# Mutating a minibinder against a clostridial Hpt domain

The site on this target, an Hpt domain-containing protein from an unclassified Clostridium, posed a problem of mixed chemistry. Its largely helical surface set oily side chains among polar and charged ones, so a binder had to cover the first kind without stranding the second away from water.

Target sequence: MNFDDGLEKLGINKGEIISRFANNTNLVEKFIKAFLKDNTYYELKEAVDNLDYKEIEIKAHTLKGISLNLSFHTLFLLCTELVNDIRAHKYNKIKELFLDIKNEYERICKIISSIN

Starting minibinder, 94 residues: QLSEESKEELKAAIEEIFEEGADYEAVKDFYFNPDNPEAQEKEKEFYDELVDLLEEYGYEEAERIVGAAFSLIATGFLASDPEEAEEVLLEFVQ

Modelled complex:
């Protein structure tokens, strides 16, 4: 699958993400592909497994920022909700939200892995 | 149009700014603590320093370039240490 097809499957508006990278198209592709090497998701998973609320907040906030920069809009919204819930001391949905985050993360990684 | 000599001078100036890692820490600290006045001030000082530097070398979109680089650096993505953070900015000025 070429990169433009990958962006379409990811649901990313090409013009928007290129503009966010100061019109540097090569950096867009570099950073999207590099998402596969980023460990923030796995660090968030570990924090959730340990119910380490402070670490959950830090890693979810980090993944939220990465998602925004790469235009992973669904992942951004899910991470935003998790951060807001932790800051509001609302812990009852953490596992449910993390399952949604996991499913979206895996979907994104599968699409990126299919890009040549 | 920027000569190869001027590009090397710019890269060296950027490397010097990032040398101690204070810029890197300020950008990340601001991302996690946006309401802290000290974090706001430190991030702005590095932002303005880099914008002034790029404008000196003729980059008309200096604010857009520095803002994009800081947004990426703030998350630590491909910017896990000061050297990687510097490389993110250098990619925009190639």
């Amino acid at each position: 699958m070429n990169f433009d097809d990958g962006l379409e499957k990811l649901g990313i508006n090409k013009g928007e993400i290129i503009s966010r990278f100061a019109n540097n198209t090569n950096l867009v592709e570099k950073f999207i592909k590099a998402f596969l090497k980023d460990n923030t998701y796995y660090e968030l998973k570990e924090a959730v497994d340990n119910l380490d609320y402070k670490e959950i907040e830090i890693k979810a906030h980090t993944l939220k920022g990465i998602s925004l920069n790469l235009s992973f809009h669904t992942l951004f919204l899910l991470c935003t909700e998790l951060v807001n819930d932790i800051r509001a001391h609302k812990y009852n949905k953490i596992k449910e939200l993390f399952l949604d985050i996991k499913n979206e993360y895996e979907r994104i990684c599968k699409i990126i892995s299919s890009i040549n | 149009q920027l000569s190869e000599e001027s590009k090397e001078e710019l890269k060296a100036a950027i490397e010097e700014i990032f040398e101690e890692g204070a810029d890197y820490e300020a950008v990340k600290d601001f991302y996690f603590n946006p309401d802290n006045p000290e974090a706001q001030e430190k991030e702005k000082e590095f932002y303005d320093e880099l914008v002034d530097l790029l404008e000196e070398y003729g980059y008309e979109e200096a604010e857009r370039i520095v803002g994009a680089a800081f947004s990426l650096i703030a998350t630590g993505f491909l910017a896990s240490d000061p050297e990687e953070a510097e490389e993110v900015l250098l990619e925009f000025v190639q």

No binder described here was made or assayed, and all structures and binding effects came from computation. Each variant carried one mutation and was compared with the template, meaning the best design up to that point. Mutated positions always belong to the binder.

## 1. Phe32 to Thr

When Phe32 to Thr was introduced into the starting template, predicted binding declined sharply. From the binder's second helix, the phenyl ring had rested against target Ile58 and His61, whereas threonine made no lasting contact. Elsewhere, binder Tyr31 and Arg64 lost backbone hydrogen bonds to target Gly65 and Ser19, respectively, and binder Thr75 left target Ile66. The disturbance therefore seemed to extend beyond the missing ring.

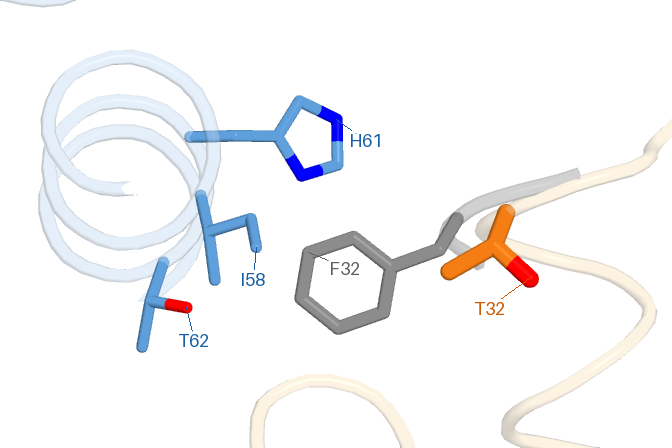
Phe32 to Thr beside target Ile58, His61 and Thr62, with the old side chain in gray, the new one in orange and target residues in blue. The close-ups each come from a single predicted structure, whose polar contacts are dashed; the text follows the consensus of the predictions, so the two can differ.

## 2. Glu61 to Asn

In predicted binding, the Glu61 to Asn variant was improved. This loop residue lay at the edge of the interface, where glutamate had only grazed target Asn23 and asparagine only grazed target Ala22. Removing a negative charge may have helped, but such faint contacts did not explain the gain. This variant became the template.

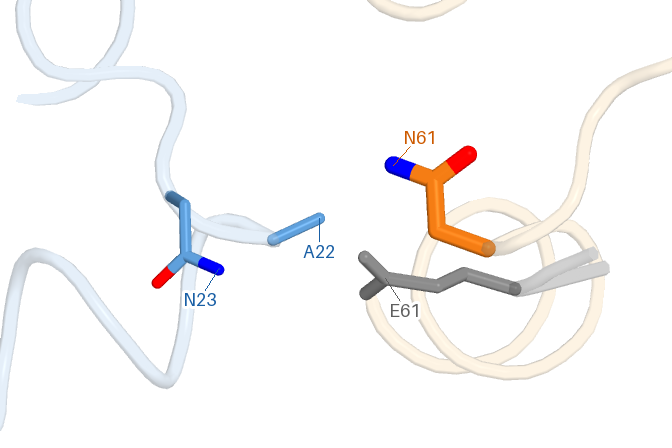
Glu61 to Asn near target Ala22 and Asn23.

## 3. Tyr31 to Asp

Tyr31 to Asp seemed to hurt binding in the model. The tyrosine, on the second helix, had leaned on target His61 and hydrogen-bonded to the backbone of both His61 and Gly65. Aspartate retained a backbone hydrogen bond with His61 but lost the packing and the link to Gly65, probably for lack of reach and ring surface. An added hydrogen bond from binder Ser71 to target Asn69 did not compensate.

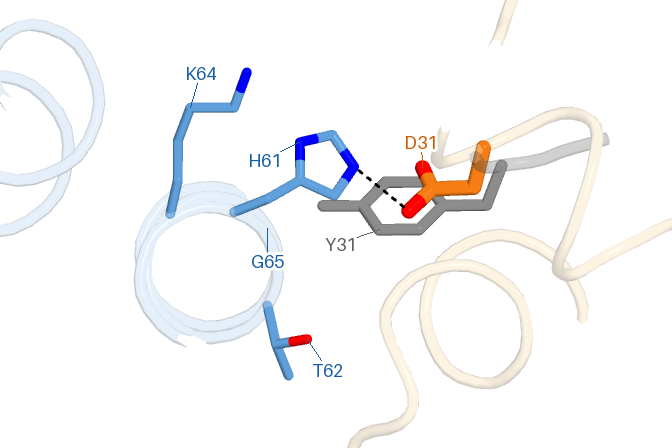
Tyr31 to Asp with target His61, Thr62, Lys64 and Gly65.

## 4. Leu78 to Phe

With Leu78 to Phe placed in the template, computed binding declined. Leucine had reached from a binder loop to both Phe31 and Ala34 of the target, while phenylalanine met only Phe31. Both side chains are hydrophobic, so the difference was probably one of shape, with branched leucine fitting beside the small alanine better than a flat ring.

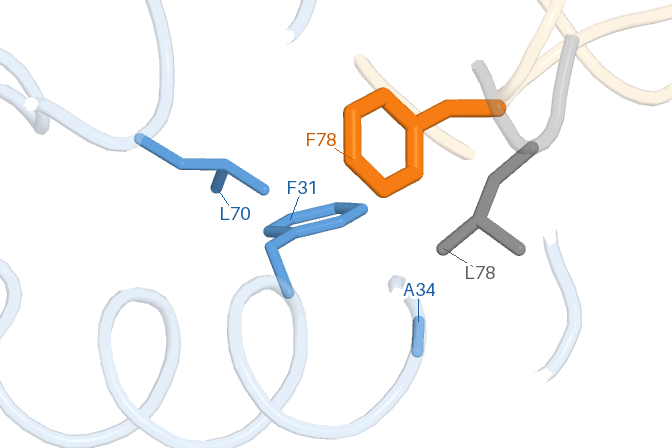
Leu78 to Phe with target Phe31, Ala34 and Leu70.

## 5. Tyr31 to Met

The Tyr31 to Met variant was severely impaired in predicted binding. Methionine still lay against target His61 but made neither of tyrosine's hydrogen bonds to the target backbone. Neighboring binder Phe32 also lost touch with His61, although binder Ser71 again gained a hydrogen bond to target Asn69. Together with the aspartate result, this suggested that position 31 needed packing and hydrogen bonding in combination.

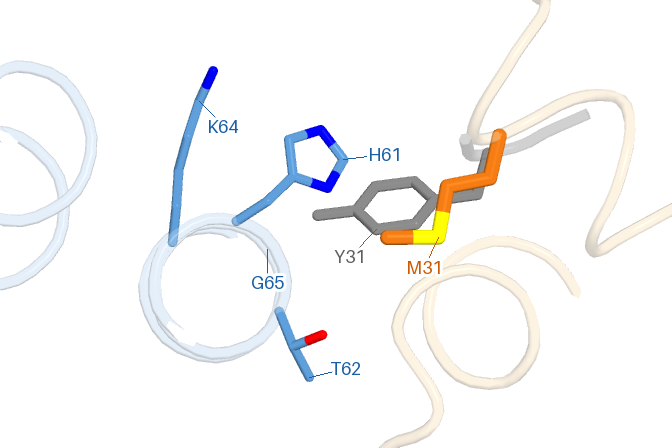
Tyr31 to Met alongside target His61, Thr62, Lys64 and Gly65.

## 6. Glu91 to Lys

Glu91 to Lys appeared to hurt modelled binding badly. On the fifth helix, glutamate had packed against target Leu27 and formed a salt bridge with target Lys30. Lysine touched Leu27, Lys30 and Phe31, but the salt bridge was gone, as was the contact between binder Thr75 and target Ile66. Replacing an attractive charge pair with a repulsive one probably outweighed the extra packing.

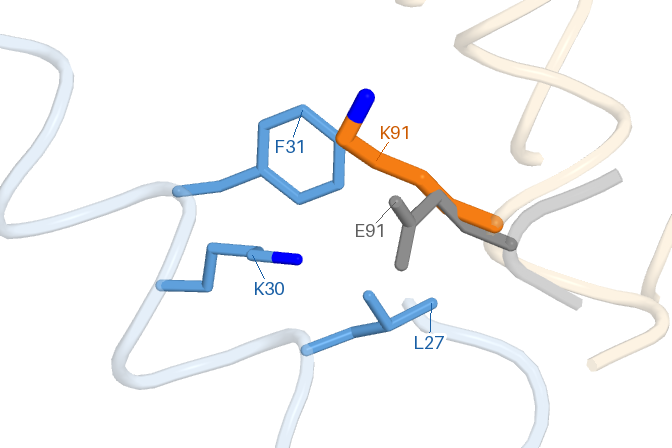
Lysine replacing Glu91 near target Leu27, Lys30 and Phe31.

## 7. Phe77 to Asn

Once Phe77 to Asn entered the template, predicted binding fell steeply. This loop phenylalanine had nestled among target Phe31, Ala34, Phe35, Asp38, Ile66 and Leu70, a mostly hydrophobic pocket. With asparagine, the binder could no longer be placed reliably on the target. A small polar amide would be expected to fill that space poorly and find few partners to replace the water it shed.

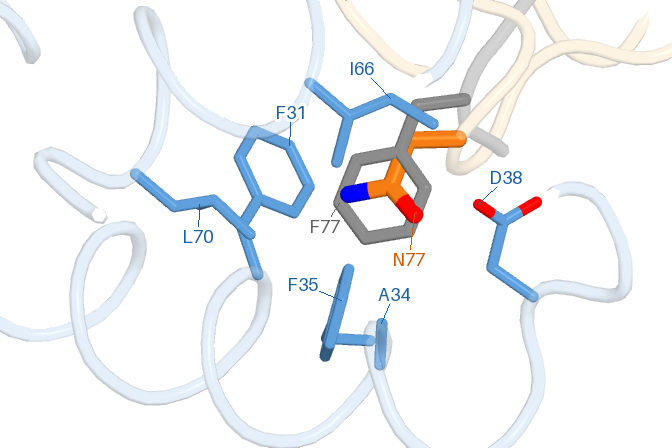
Phe77 to Asn among target Phe31, Ala34, Phe35, Asp38, Ile66 and Leu70.

## 8. Arg64 to Val

As far as computed binding went, the Arg64 to Val variant was essentially unchanged. Arginine, on the fourth helix, had hydrogen-bonded to target Ser19; valine gave that up and sat against target Ala22. The hydrogen bond may have been worth little, as is common where water competes for polar groups. The template kept arginine.

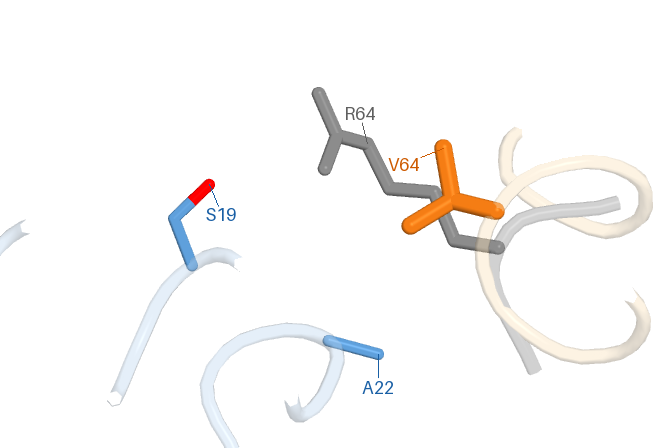
Arg64 to Val next to target Ser19 and Ala22.

## 9. Phe32 to Ser

Phe32 to Ser seemed not to matter for predicted binding. Like threonine, serine gave up the ring's packing on target Ile58 and His61 and found no stable partner, but this time the rest of the interface held. Loss of the ring alone thus could not account for the threonine result. Threonine's branching near the backbone may have strained the helix, though that remained a guess. Phenylalanine stayed in the template.

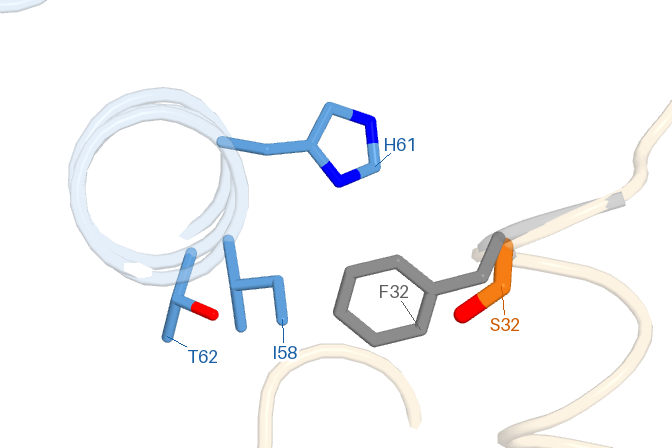
Serine replacing Phe32 near target Ile58, His61 and Thr62.

## 10. Phe77 to Glu

When Phe77 to Glu was made in the template, modelled binding collapsed. The ring's packing in the pocket around target Phe31, Phe35, Ile66 and Leu70 gave way to a complex with no dependable arrangement. A carboxylate would be costly to bury there, particularly near target Asp38. Since neutral asparagine had fared similarly, the shared cause was more likely the loss of a large hydrophobic group.

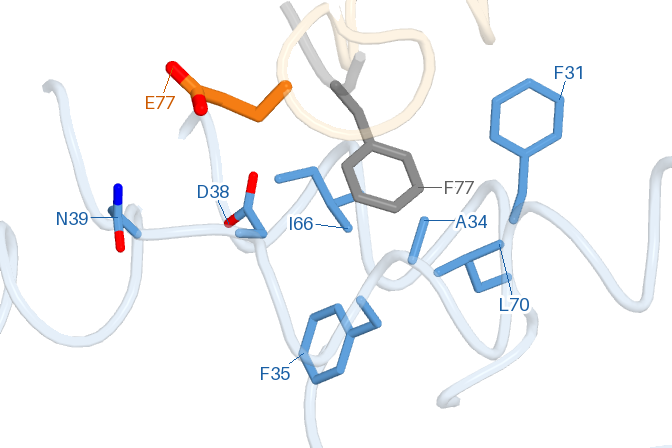
Phe77 to Glu with target Phe31, Ala34, Phe35, Asp38, Asn39, Ile66 and Leu70.

## 11. Ile65 to Tyr

Predicted binding of the Ile65 to Tyr variant was heavily impaired. Isoleucine, on the fourth helix, had merely brushed target Ala22, yet with tyrosine the model found no convincing way to seat the binder. So light a contact could not explain the loss. The isoleucine may have supported the binder's own fold, or occupied a space that suited little else.

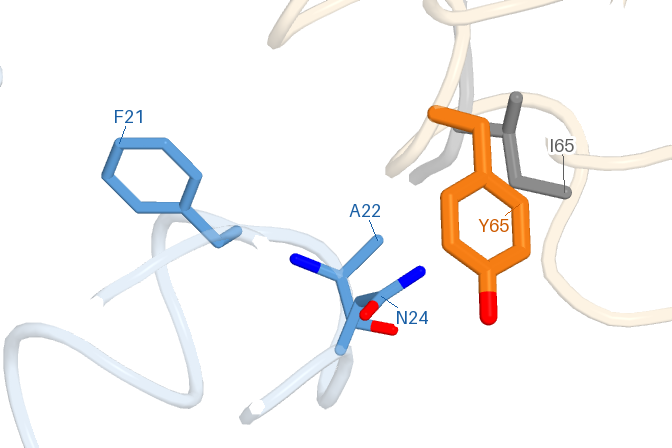
The Ile65 to Tyr variant laid onto the template's pose, near target Phe21, Ala22 and Asn24.

## 12. Phe92 to His

Phe92 to His seemed to do great harm to computed binding. From the fifth helix, phenylalanine had covered target Phe21, Ala22 and Leu27, whereas histidine kept only Leu27. Although histidine is also aromatic, its ring is smaller and more polar, which presumably made it a poor match for this nonpolar patch.

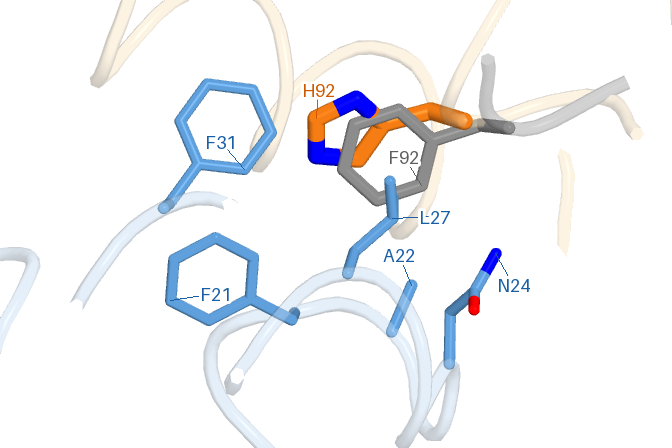
Phe92 to His with target Phe21, Ala22, Asn24, Leu27 and Phe31.

## 13. Ile65 to Glu

Introducing Ile65 to Glu into the template caused a large drop in predicted binding. Again the original residue had offered only a glancing touch on target Ala22, and again the variant's position on the target was uncertain. Glutamate and tyrosine differ widely in size and charge, so their similar outcomes hinted at a need for compact aliphatic packing that the target contacts did not reveal.

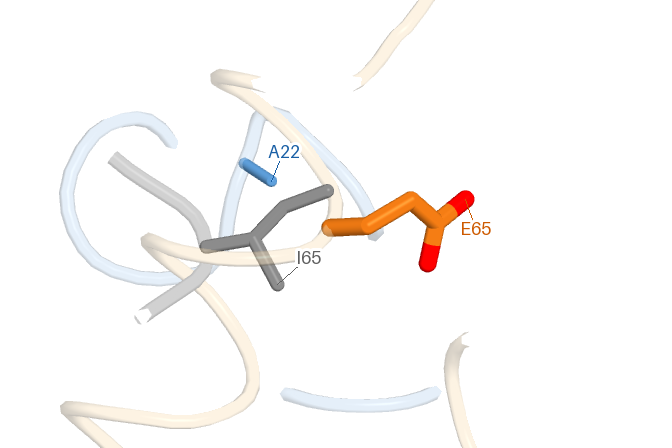
Ile65 to Glu beside target Ala22.

## 14. Thr75 to Ala

In the model, the Thr75 to Ala variant bound about as well as the template. Alanine preserved threonine's packing from the fourth helix onto target Gly65 and Ile66, and binder Ser71 picked up a hydrogen bond to target Asn69. Glycine lets a neighboring helix approach closely, so a methyl group apparently sufficed. With no clear gain, threonine was retained.

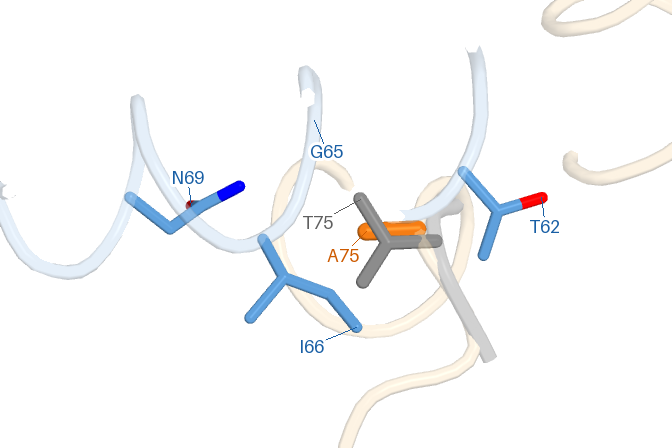
Thr75 to Ala facing target Thr62, Gly65, Ile66 and Asn69.

## 15. Tyr31 to Arg

Tyr31 to Arg appeared to weaken predicted binding. Arginine stayed against target His61 but, despite its hydrogen-bond donors, did not reproduce tyrosine's bonds to the backbone of His61 and Gly65. Binder Ser71 also lost its backbone hydrogen bond with target Asn69. As with aspartate and methionine, the replacement seemed unable to match a rigid ring that both packed and positioned a polar group.

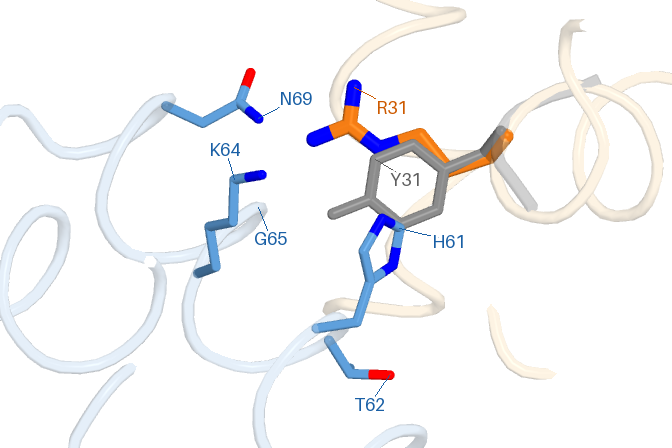
Tyr31 to Arg with target His61, Thr62, Lys64, Gly65 and Asn69.

## 16. Leu72 to Phe

When Leu72 to Phe was introduced into the template, predicted binding improved greatly. Leucine, on the fourth helix, had contacted target Phe21, Phe31 and Asn69; phenylalanine kept these and also reached Leu70. Nearby, binder Phe92 exchanged target Ala22 for Phe31. The larger ring probably filled spare room and tightened an aromatic cluster spanning both proteins. This variant, which still carried Asn61, became the template.

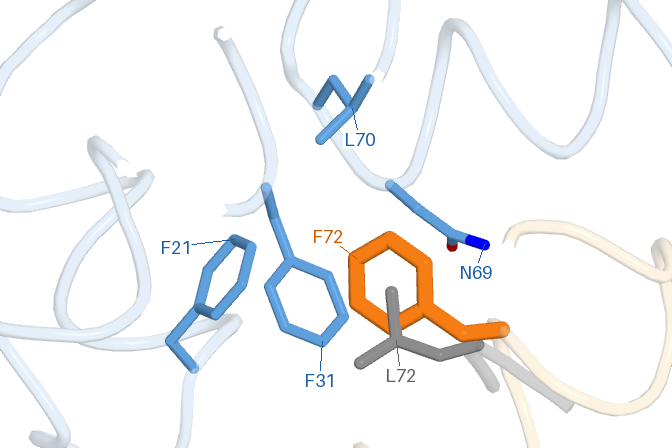
Leu72 to Phe among target Phe21, Phe31, Asn69 and Leu70.

## 17. Arg64 to Ala

The Arg64 to Ala variant was effectively unchanged in computed binding. In this template, arginine had hydrogen-bonded to target Ser19, including its backbone, and packed against Ala22. Alanine kept only the Ala22 contact. As with valine, the bonds to Ser19 appeared dispensable, but removing them brought no benefit, and arginine remained.

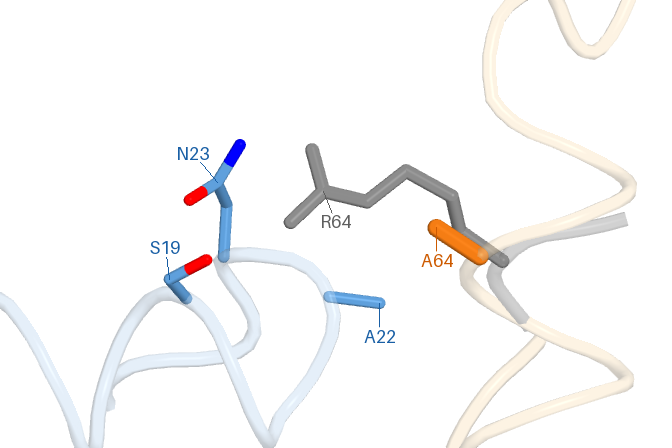
Arg64 to Ala near target Ser19, Ala22 and Asn23.

## What the predictions favored

The best design combined Glu61 to Asn with Leu72 to Phe. It was predicted to bind far better than the starting binder, and its interface was modelled with confidence.

Final sequence: QLSEESKEELKAAIEEIFEEGADYEAVKDFYFNPDNPEAQEKEKEFYDELVDLLEEYGYENAERIVGAAFSFIATGFLASDPEEAEEVLLEFVQ

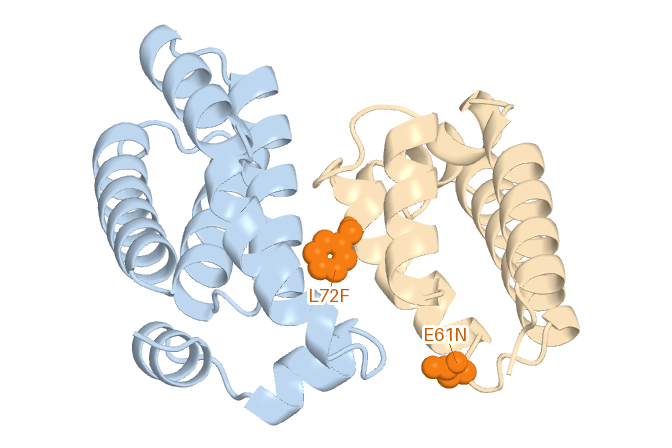
The whole final complex, with the target in pale blue, the binder in pale orange and side chains differing from the start as orange spheres.

Above all, the predictions favored well-fitted hydrophobic side chains around target Phe21, Leu27, Phe31, Phe35, Ile66 and Leu70. Phenylalanines at binder positions 72, 77 and 92 carried this region, and polar replacements at 77 or 92 were very costly. Added bulk had to suit the space, since a ring helped at 72 while leucine was preferred at 78.

Among polar contacts, the models favored binder Tyr31 against target His61 and the Gly65 backbone, and an acidic residue at 91 opposite target Lys30, where lysine was best avoided. Asparagine was preferred to glutamate at binder position 61, and isoleucine to tyrosine or glutamate at 65, although neither position made much contact.

Other binder positions were predicted to be more forgiving: 64 accepted valine or alanine, 75 accepted alanine, and 32 accepted serine, though not threonine. The favored binder thus filled the target's aromatic patch closely while preserving the tyrosine's hydrogen bonds and the salt bridge to Lys30.